The starting design is a 68-residue helical minibinder that lies with its second helix across NsrR, a bacterial HTH-type transcriptional regulator.

Target sequence: MRLTMYTDFSLRVLMYLGTKERGELSTIQDISNAYHISKNHLMKVSHELGQAGYIETVRGRGGGIRLAKAPELINIGEVVRRMEDDFHLVECFDPSGNNCPISPVCNLKGVLGRALAAYLQVLSEYTLQDLLLNKHDLQAIFQRESLDTTRQSGNDNDYSDGSSSSSLSSSRL

Starting design: PSNEEKVERYMKMIREDIRAARREGPKSRRGRDLLGHALIMMWQAEKRPKNPRILARLERELEEAEAQ

In silico complex, binder last:
Amino acid sequence: MRLTMYTDFSLRVLMYLGTKERGELSTIQDISNAYHISKNHLMKVSHELGQAGYIETVRGRGGGIRLAKAPELINIGEVVRRMEDDFHLVECFDPSGNNCPISPVCNLKGVLGRALAAYLQVLSEYTLQDLLLNKHDLQAIFQRESLDTTRQSGNDNDYSDGSSSSSLSSSRL
Amino acid sequence: PSNEEKVERYMKMIREDIRAARREGPKSRRGRDLLGHALIMMWQAEKRPKNPRILARLERELEEAEAQ
């Protein structure tokens, strides 16, 4: 069993935003610089998180994204259940089609069902706040990774392509 | 299948699981396994577009079986 890339990146986006001050806006570029995840993936993830009510988007110059809820109100098990398309662990969980002939009498179906329910229940014991107890360590890593990316890419350089490096604000879109 | 067809198939799986769990004993190991699977199918059905009332009876039945 594997979480999809979108669920993984959704949790990472939430953790990044959770390290920020309340109301502080972050850009997709800031998050891309910190995690080395493509902006295209982060745009889709952020759209889905916004539709689910976990983040809000502020459009325009100086805009960005931020948490729509306090971290203690964001349940990890709920995020995983909402962001995953399905939990079709095996064929007989899938309503689209099941060719397994033993399904009517299969004991394995129930065993796997309870195992998956237990997996999701353990995740539901945690909030985003519980994942942020090491917030200072996360902030230090994000700042370091963003500085390295900025030096390599030069995305916010002035019109001149001078050799000097410049810091980027990690809180801008 | 359509979203409506998927919801109906999830509901069929949930009904079959609850019925089987009650035959086995809902607190038996086999009964708990089946109710676990029913819960997963219920979460899948809840995510689909549907009339919100269509699942309400099955939700109560699952809760009742889990309490037995």

At the centre, binder Ile40 rests against target Phe93, Leu116 and Ala117, with binder His37 and Met41 also meeting Phe93. At one end of the helix, binder Asp33 forms a salt bridge with target Arg114; at the other, binder Lys47 hydrogen-bonds to the target backbone. The binder's first helix covers target Pro95. All structures and binding effects described here come from prediction, not from laboratory measurement. Each mutant is made from the template, meaning the best design so far.

The first mutant has tyrosine in place of Pro1 and serine in place of Arg32, and its predicted affinity declines from the template's. Binder Pro1 touches target Ser96, while binder Arg32 sits near the like charge of target Arg114. Removing that repulsion looks sensible, but the mutant cannot be placed reliably on the target, and neither replacement can be singled out. The starting design remains the template.

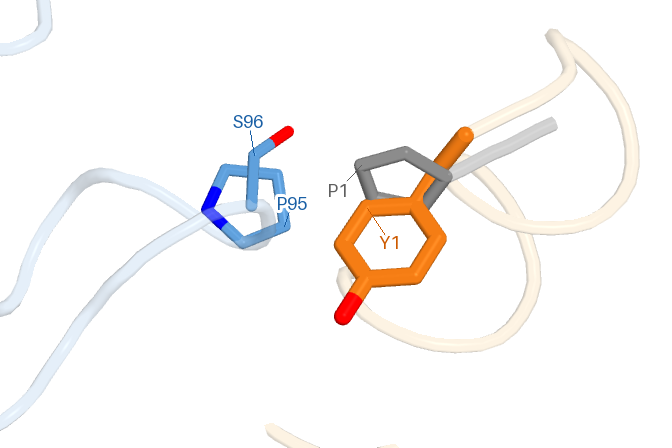
Tyrosine in place of Pro1 near target Pro95 and Ser96, with the old side chain gray, the new one orange and target residues blue. Here and below, any dashes link polar atoms that lie close in one sampled model; the text goes by what most predictions agree on, which may be fewer bonds.

With asparagine in place of Gly36, the modelled complex is far less stable. This glycine, on the second helix, just grazes target Gly113, Arg114 and Ala117. No dependable arrangement emerges for the mutant, but a likely explanation is that the helices approach too closely here to admit asparagine's side chain. Glycine stays.

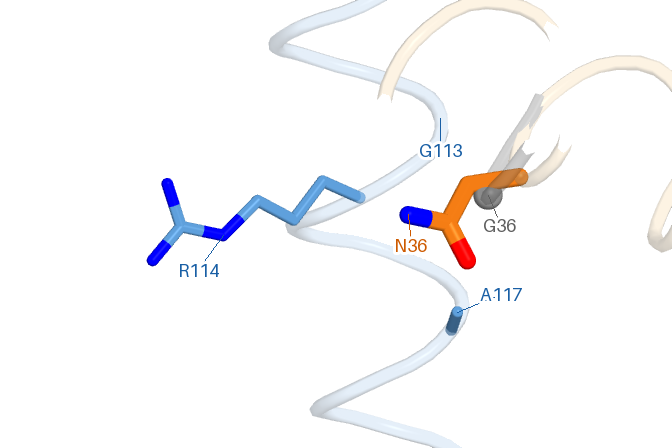
Asparagine in place of Gly36, with target Gly113, Arg114 and Ala117.

With histidine in place of Arg48, the binder is predicted to bind better. The arginine, in a loop, only brushes target Asp85 and Asp86, and histidine makes no lasting contact. Elsewhere, binder Met13 gains packing on target Pro95 and binder Ile40 on target Gly113, while binder Lys47 loses its hydrogen bond to the backbone of target Asp85. The benefit may come from a small reseating, since the local contacts do not explain it. His48 enters the template.

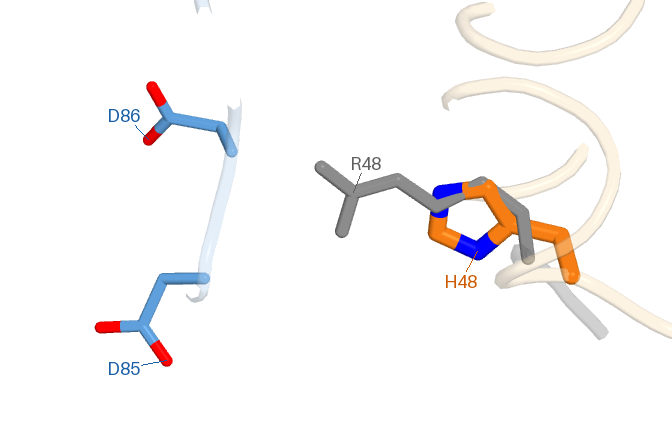
Histidine in place of Arg48, with target Asp85 and Asp86.

Phenylalanine in place of His37 brings a decline in predicted affinity. Both rings lie against target Phe93, Lys109 and Gly113, and binder Leu39 even gains a contact with target Gln121. The contacts offer no clear cause, though a smaller, polar ring may better suit a site bordered by lysine. The template keeps histidine.

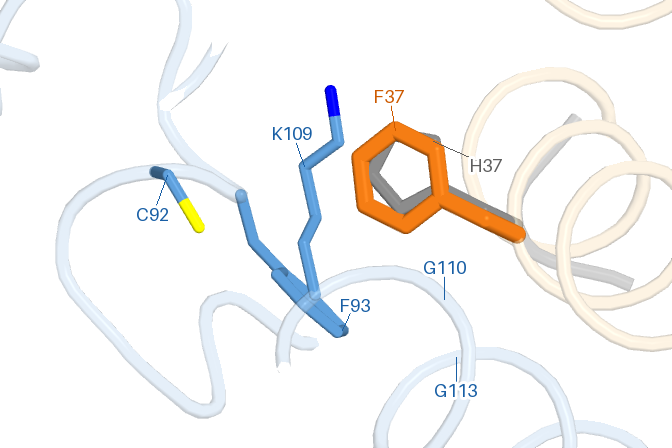
Phenylalanine in place of His37, with target Phe93, Lys109 and Gly113.

With tryptophan in place of Ile40 and leucine in place of Met41, the computed complex is much less stable. In the template, Ile40 fits among target Phe93, Gly113, Leu116 and Ala117, and binder Met41 shares Phe93. The mutant has no trustworthy binding geometry. Tryptophan may overfill this central patch, although branched leucine could also fit less well than flexible methionine. Neither is kept.

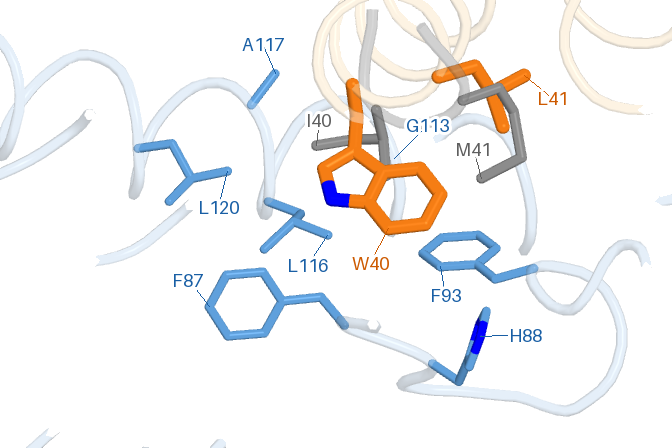
Tryptophan in place of Ile40 and leucine in place of Met41, with target Phe93, Gly113, Leu116 and Ala117.

Carrying lysine in place of Arg32 and asparagine in place of Gln44, the binder is expected to bind better. Lysine preserves both the packing against target Arg114 and the unfavorable charge pairing. Binder Gln44 lies against target Asp86 and Phe87, whereas the shorter asparagine gives up Asp86, stays on Phe87 and hydrogen-bonds to its backbone. Binder Lys47 picks up the Asp86 contact. The new hydrogen bond is an attractive explanation, but the replacements are not tested separately. Both join the template.

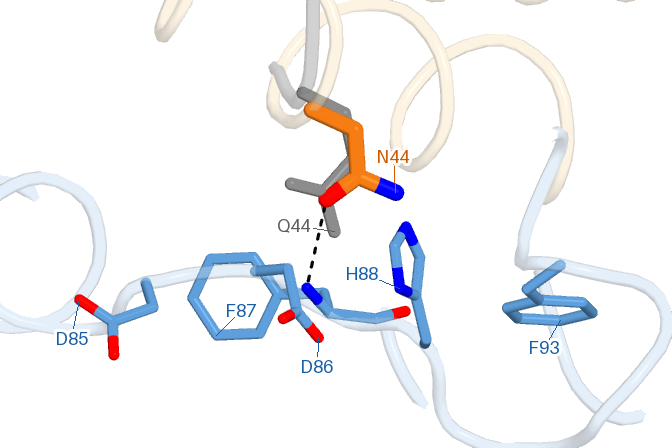
Asparagine in place of Gln44, with target Asp86, Phe87 and His88.

Phenylalanine in place of His37, together with tyrosine in place of Trp43, gives no real departure from the template's predicted affinity. Binder Phe37 adds target Gly113 to the contacts histidine makes in this template, and binder Tyr43 adds target Phe87. Meanwhile, binder Lys6 leaves target Pro95, binder Lys47 leaves target Asp86, and binder Arg30 loses its hydrogen bond to target Asn107. Given phenylalanine's earlier showing, tyrosine may be offsetting a cost. The template is unchanged.

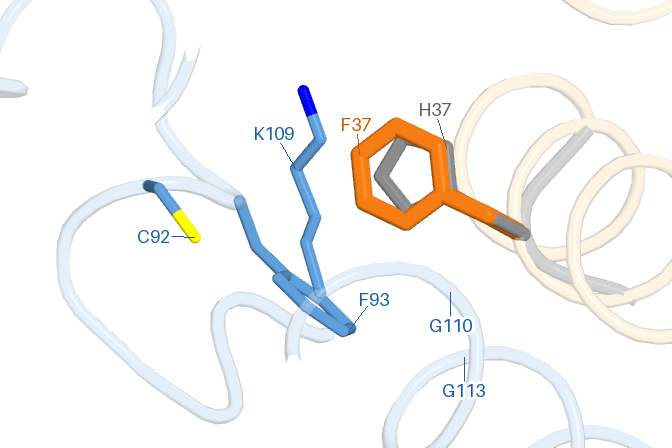
Phenylalanine in place of His37, beside target Cys92, Phe93, Lys109 and Gly113.

With glycine in place of Tyr10 and arginine in place of Lys47, the modelled complex is far less stable. Binder Tyr10 hydrogen-bonds to target His88 and leans on Pro95, while binder Lys47 bonds to the backbone of target Arg81 and Glu84. The mutant's position is too uncertain to assign contacts. Glycine removes the ring and may weaken the first helix, and arginine's broad tip may not fit where lysine's does. Either could be responsible, and both are dropped.

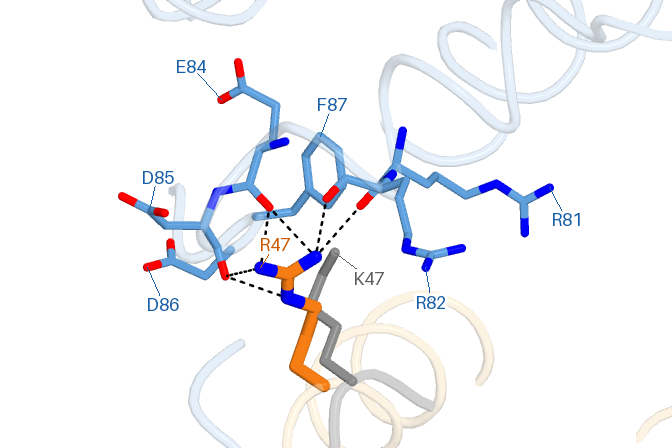
Arginine in place of Lys47, with target Arg81, Glu84, Asp85 and Asp86.

With tyrosine in place of Trp43 as the only replacement, the binder is predicted to bind better. Tyrosine retains tryptophan's contacts with target Arg81 and Leu120 and also reaches target Phe87, although binder Lys47 comes away from target Asp86. The smaller ring seems to settle more fully into this patch, which supports the idea that it compensates for Phe37 in the earlier pair. Tyr43 is carried forward.

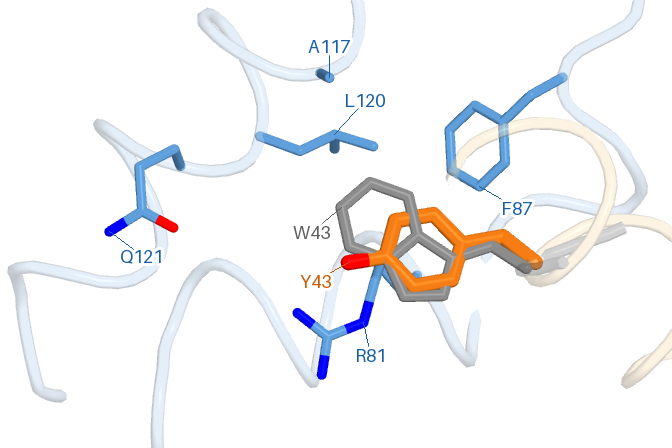
Tyrosine in place of Trp43, with target Arg81, Phe87 and Leu120.

Valine in place of Leu39, combined with tryptophan in place of Ile40, produces a steep decline in predicted affinity. Binder Leu39 only skims target Ala117, whereas Ile40 occupies the middle of the interface, and the mutant finds no convincing seat. Both mutants containing Trp40 fare this way, which suggests crowding, though tryptophan is never tested alone and valine is a poorer helix former than leucine. The template stands.

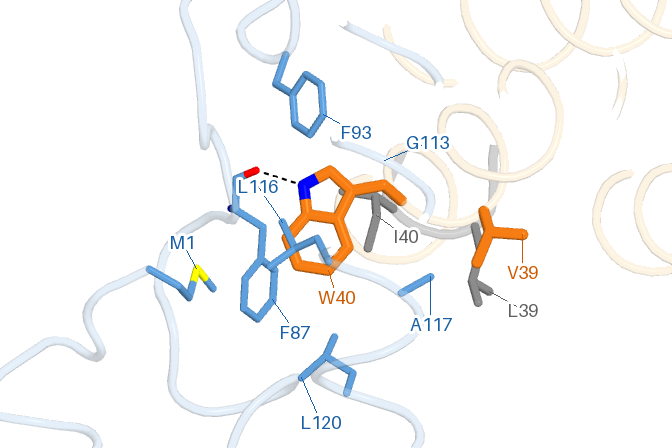
Valine in place of Leu39 and tryptophan in place of Ile40, with target Phe93, Leu116, Ala117 and Leu120.

With methionine in place of Pro1 and tyrosine in place of Arg22, the computed complex is more stable. Methionine touches target Ser96 just as proline does, and binder position 22, on the first helix, has no persistent target contact with either side chain. The contacts do not account for the gain or show which replacement supplies it. Both pass into the template.

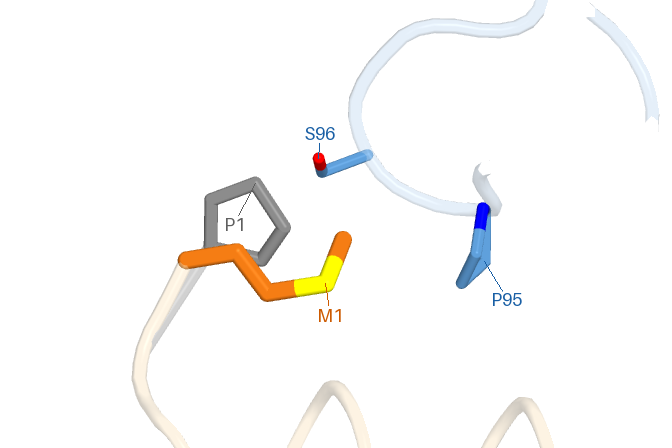
Methionine in place of Pro1, with target Pro95 and Ser96.

With phenylalanine in place of His37 on this template, the binder is expected to bind far worse. Phenylalanine keeps histidine's contacts with target Phe93 and Lys109 and adds Gly113, so touching more of the target is not enough. Its extra bulk may press against the target helix, or histidine's polarity may matter. Histidine is retained.

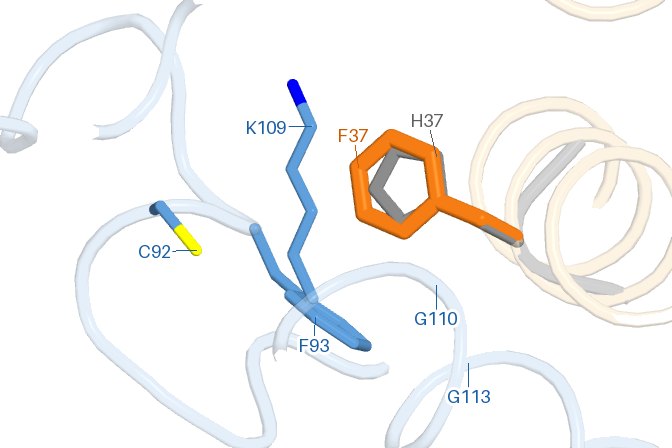
Phenylalanine in place of His37, near target Phe93, Lys109, Gly110 and Gly113.

Glutamine in place of Leu39 leaves predicted affinity about level with the template's. Leucine's glancing contact with target Ala117 disappears, and glutamine forms no consistent contact of its own. This position appears peripheral enough to accept a polar side chain, but the template keeps leucine.

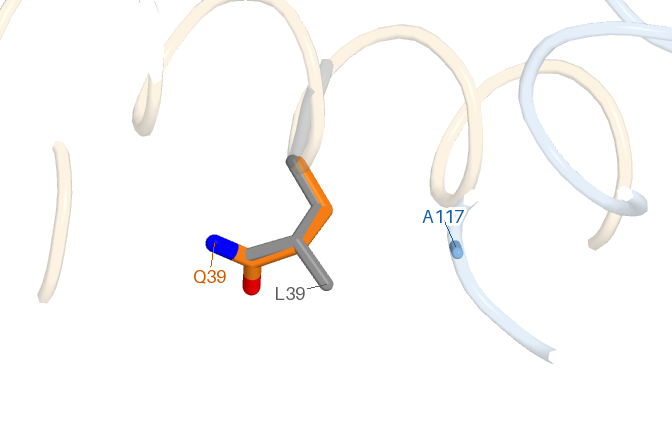
Glutamine in place of Leu39, with target Ala117.

With phenylalanine in place of His37 and valine in place of Ile40, the modelled complex is much less stable. Binder Phe37 again adds target Gly113, while the shorter valine meets the same target residues as isoleucine. Phenylalanine alone already causes a large predicted loss on this template, so the result says little about valine. Neither is adopted.

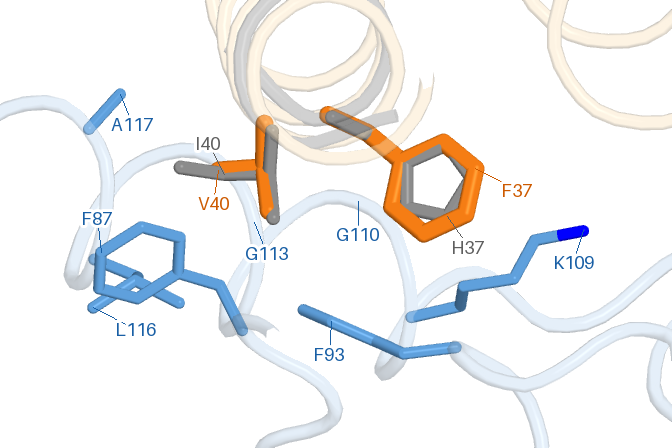
Phenylalanine in place of His37 and valine in place of Ile40, with target Phe93, Lys109, Gly113 and Leu116.

Given phenylalanine in place of His37 and alanine in place of Glu61, the binder is predicted to bind far worse. Binder position 61, on the third helix, does not steadily engage the target before or after. Phe37 makes its usual contacts, and binder Met13 gains packing on target Pro95. Phenylalanine is the likeliest cause, and the template is left as it is.

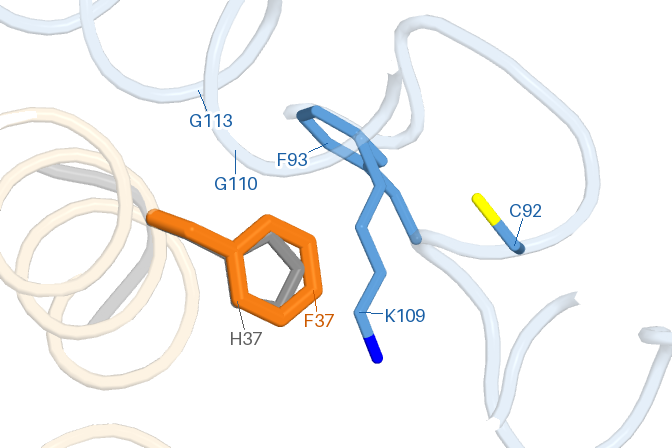
Phenylalanine in place of His37, alongside target Phe93, Lys109 and Gly113.

The best design overall is the template carrying Met1, Tyr22, Lys32, Tyr43, Asn44 and His48. It is predicted to bind far better than the starting design, and its interface is modelled with confidence.

Final design: MSNEEKVERYMKMIREDIRAAYREGPKSRRGKDLLGHALIMMYNAEKHPKNPRILARLERELEEAEAQ

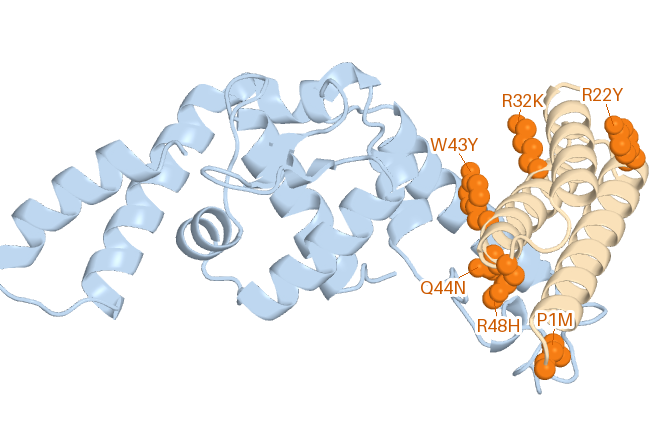
The whole final complex, with the target pale blue, the binder pale orange and side chains that differ from the start as orange spheres.

Against NsrR, the predictions favor a close-fitting helix with side chains of moderate size. Its centre has glycine at binder position 36, histidine at 37 against target Phe93 and Lys109, and hydrophobic Ile40 and Met41 around Phe93. Near target Phe87, they prefer tyrosine to tryptophan at binder position 43, and asparagine at 44 supplies a backbone hydrogen bond, though its benefit is seen only together with Lys32. Polar anchors persist around this centre: binder Asp33 to target Arg114, binder Lys47 to the backbone of target Arg81 and Glu84, binder Tyr10 to target His88, and binder Arg9 to the backbone of target Pro95. Binder position 39 tolerates glutamine. The predictions argue against asparagine at 36 and phenylalanine at 37 and, on the weaker evidence of paired replacements, against tryptophan at 40 or combining glycine at 10 with arginine at 47.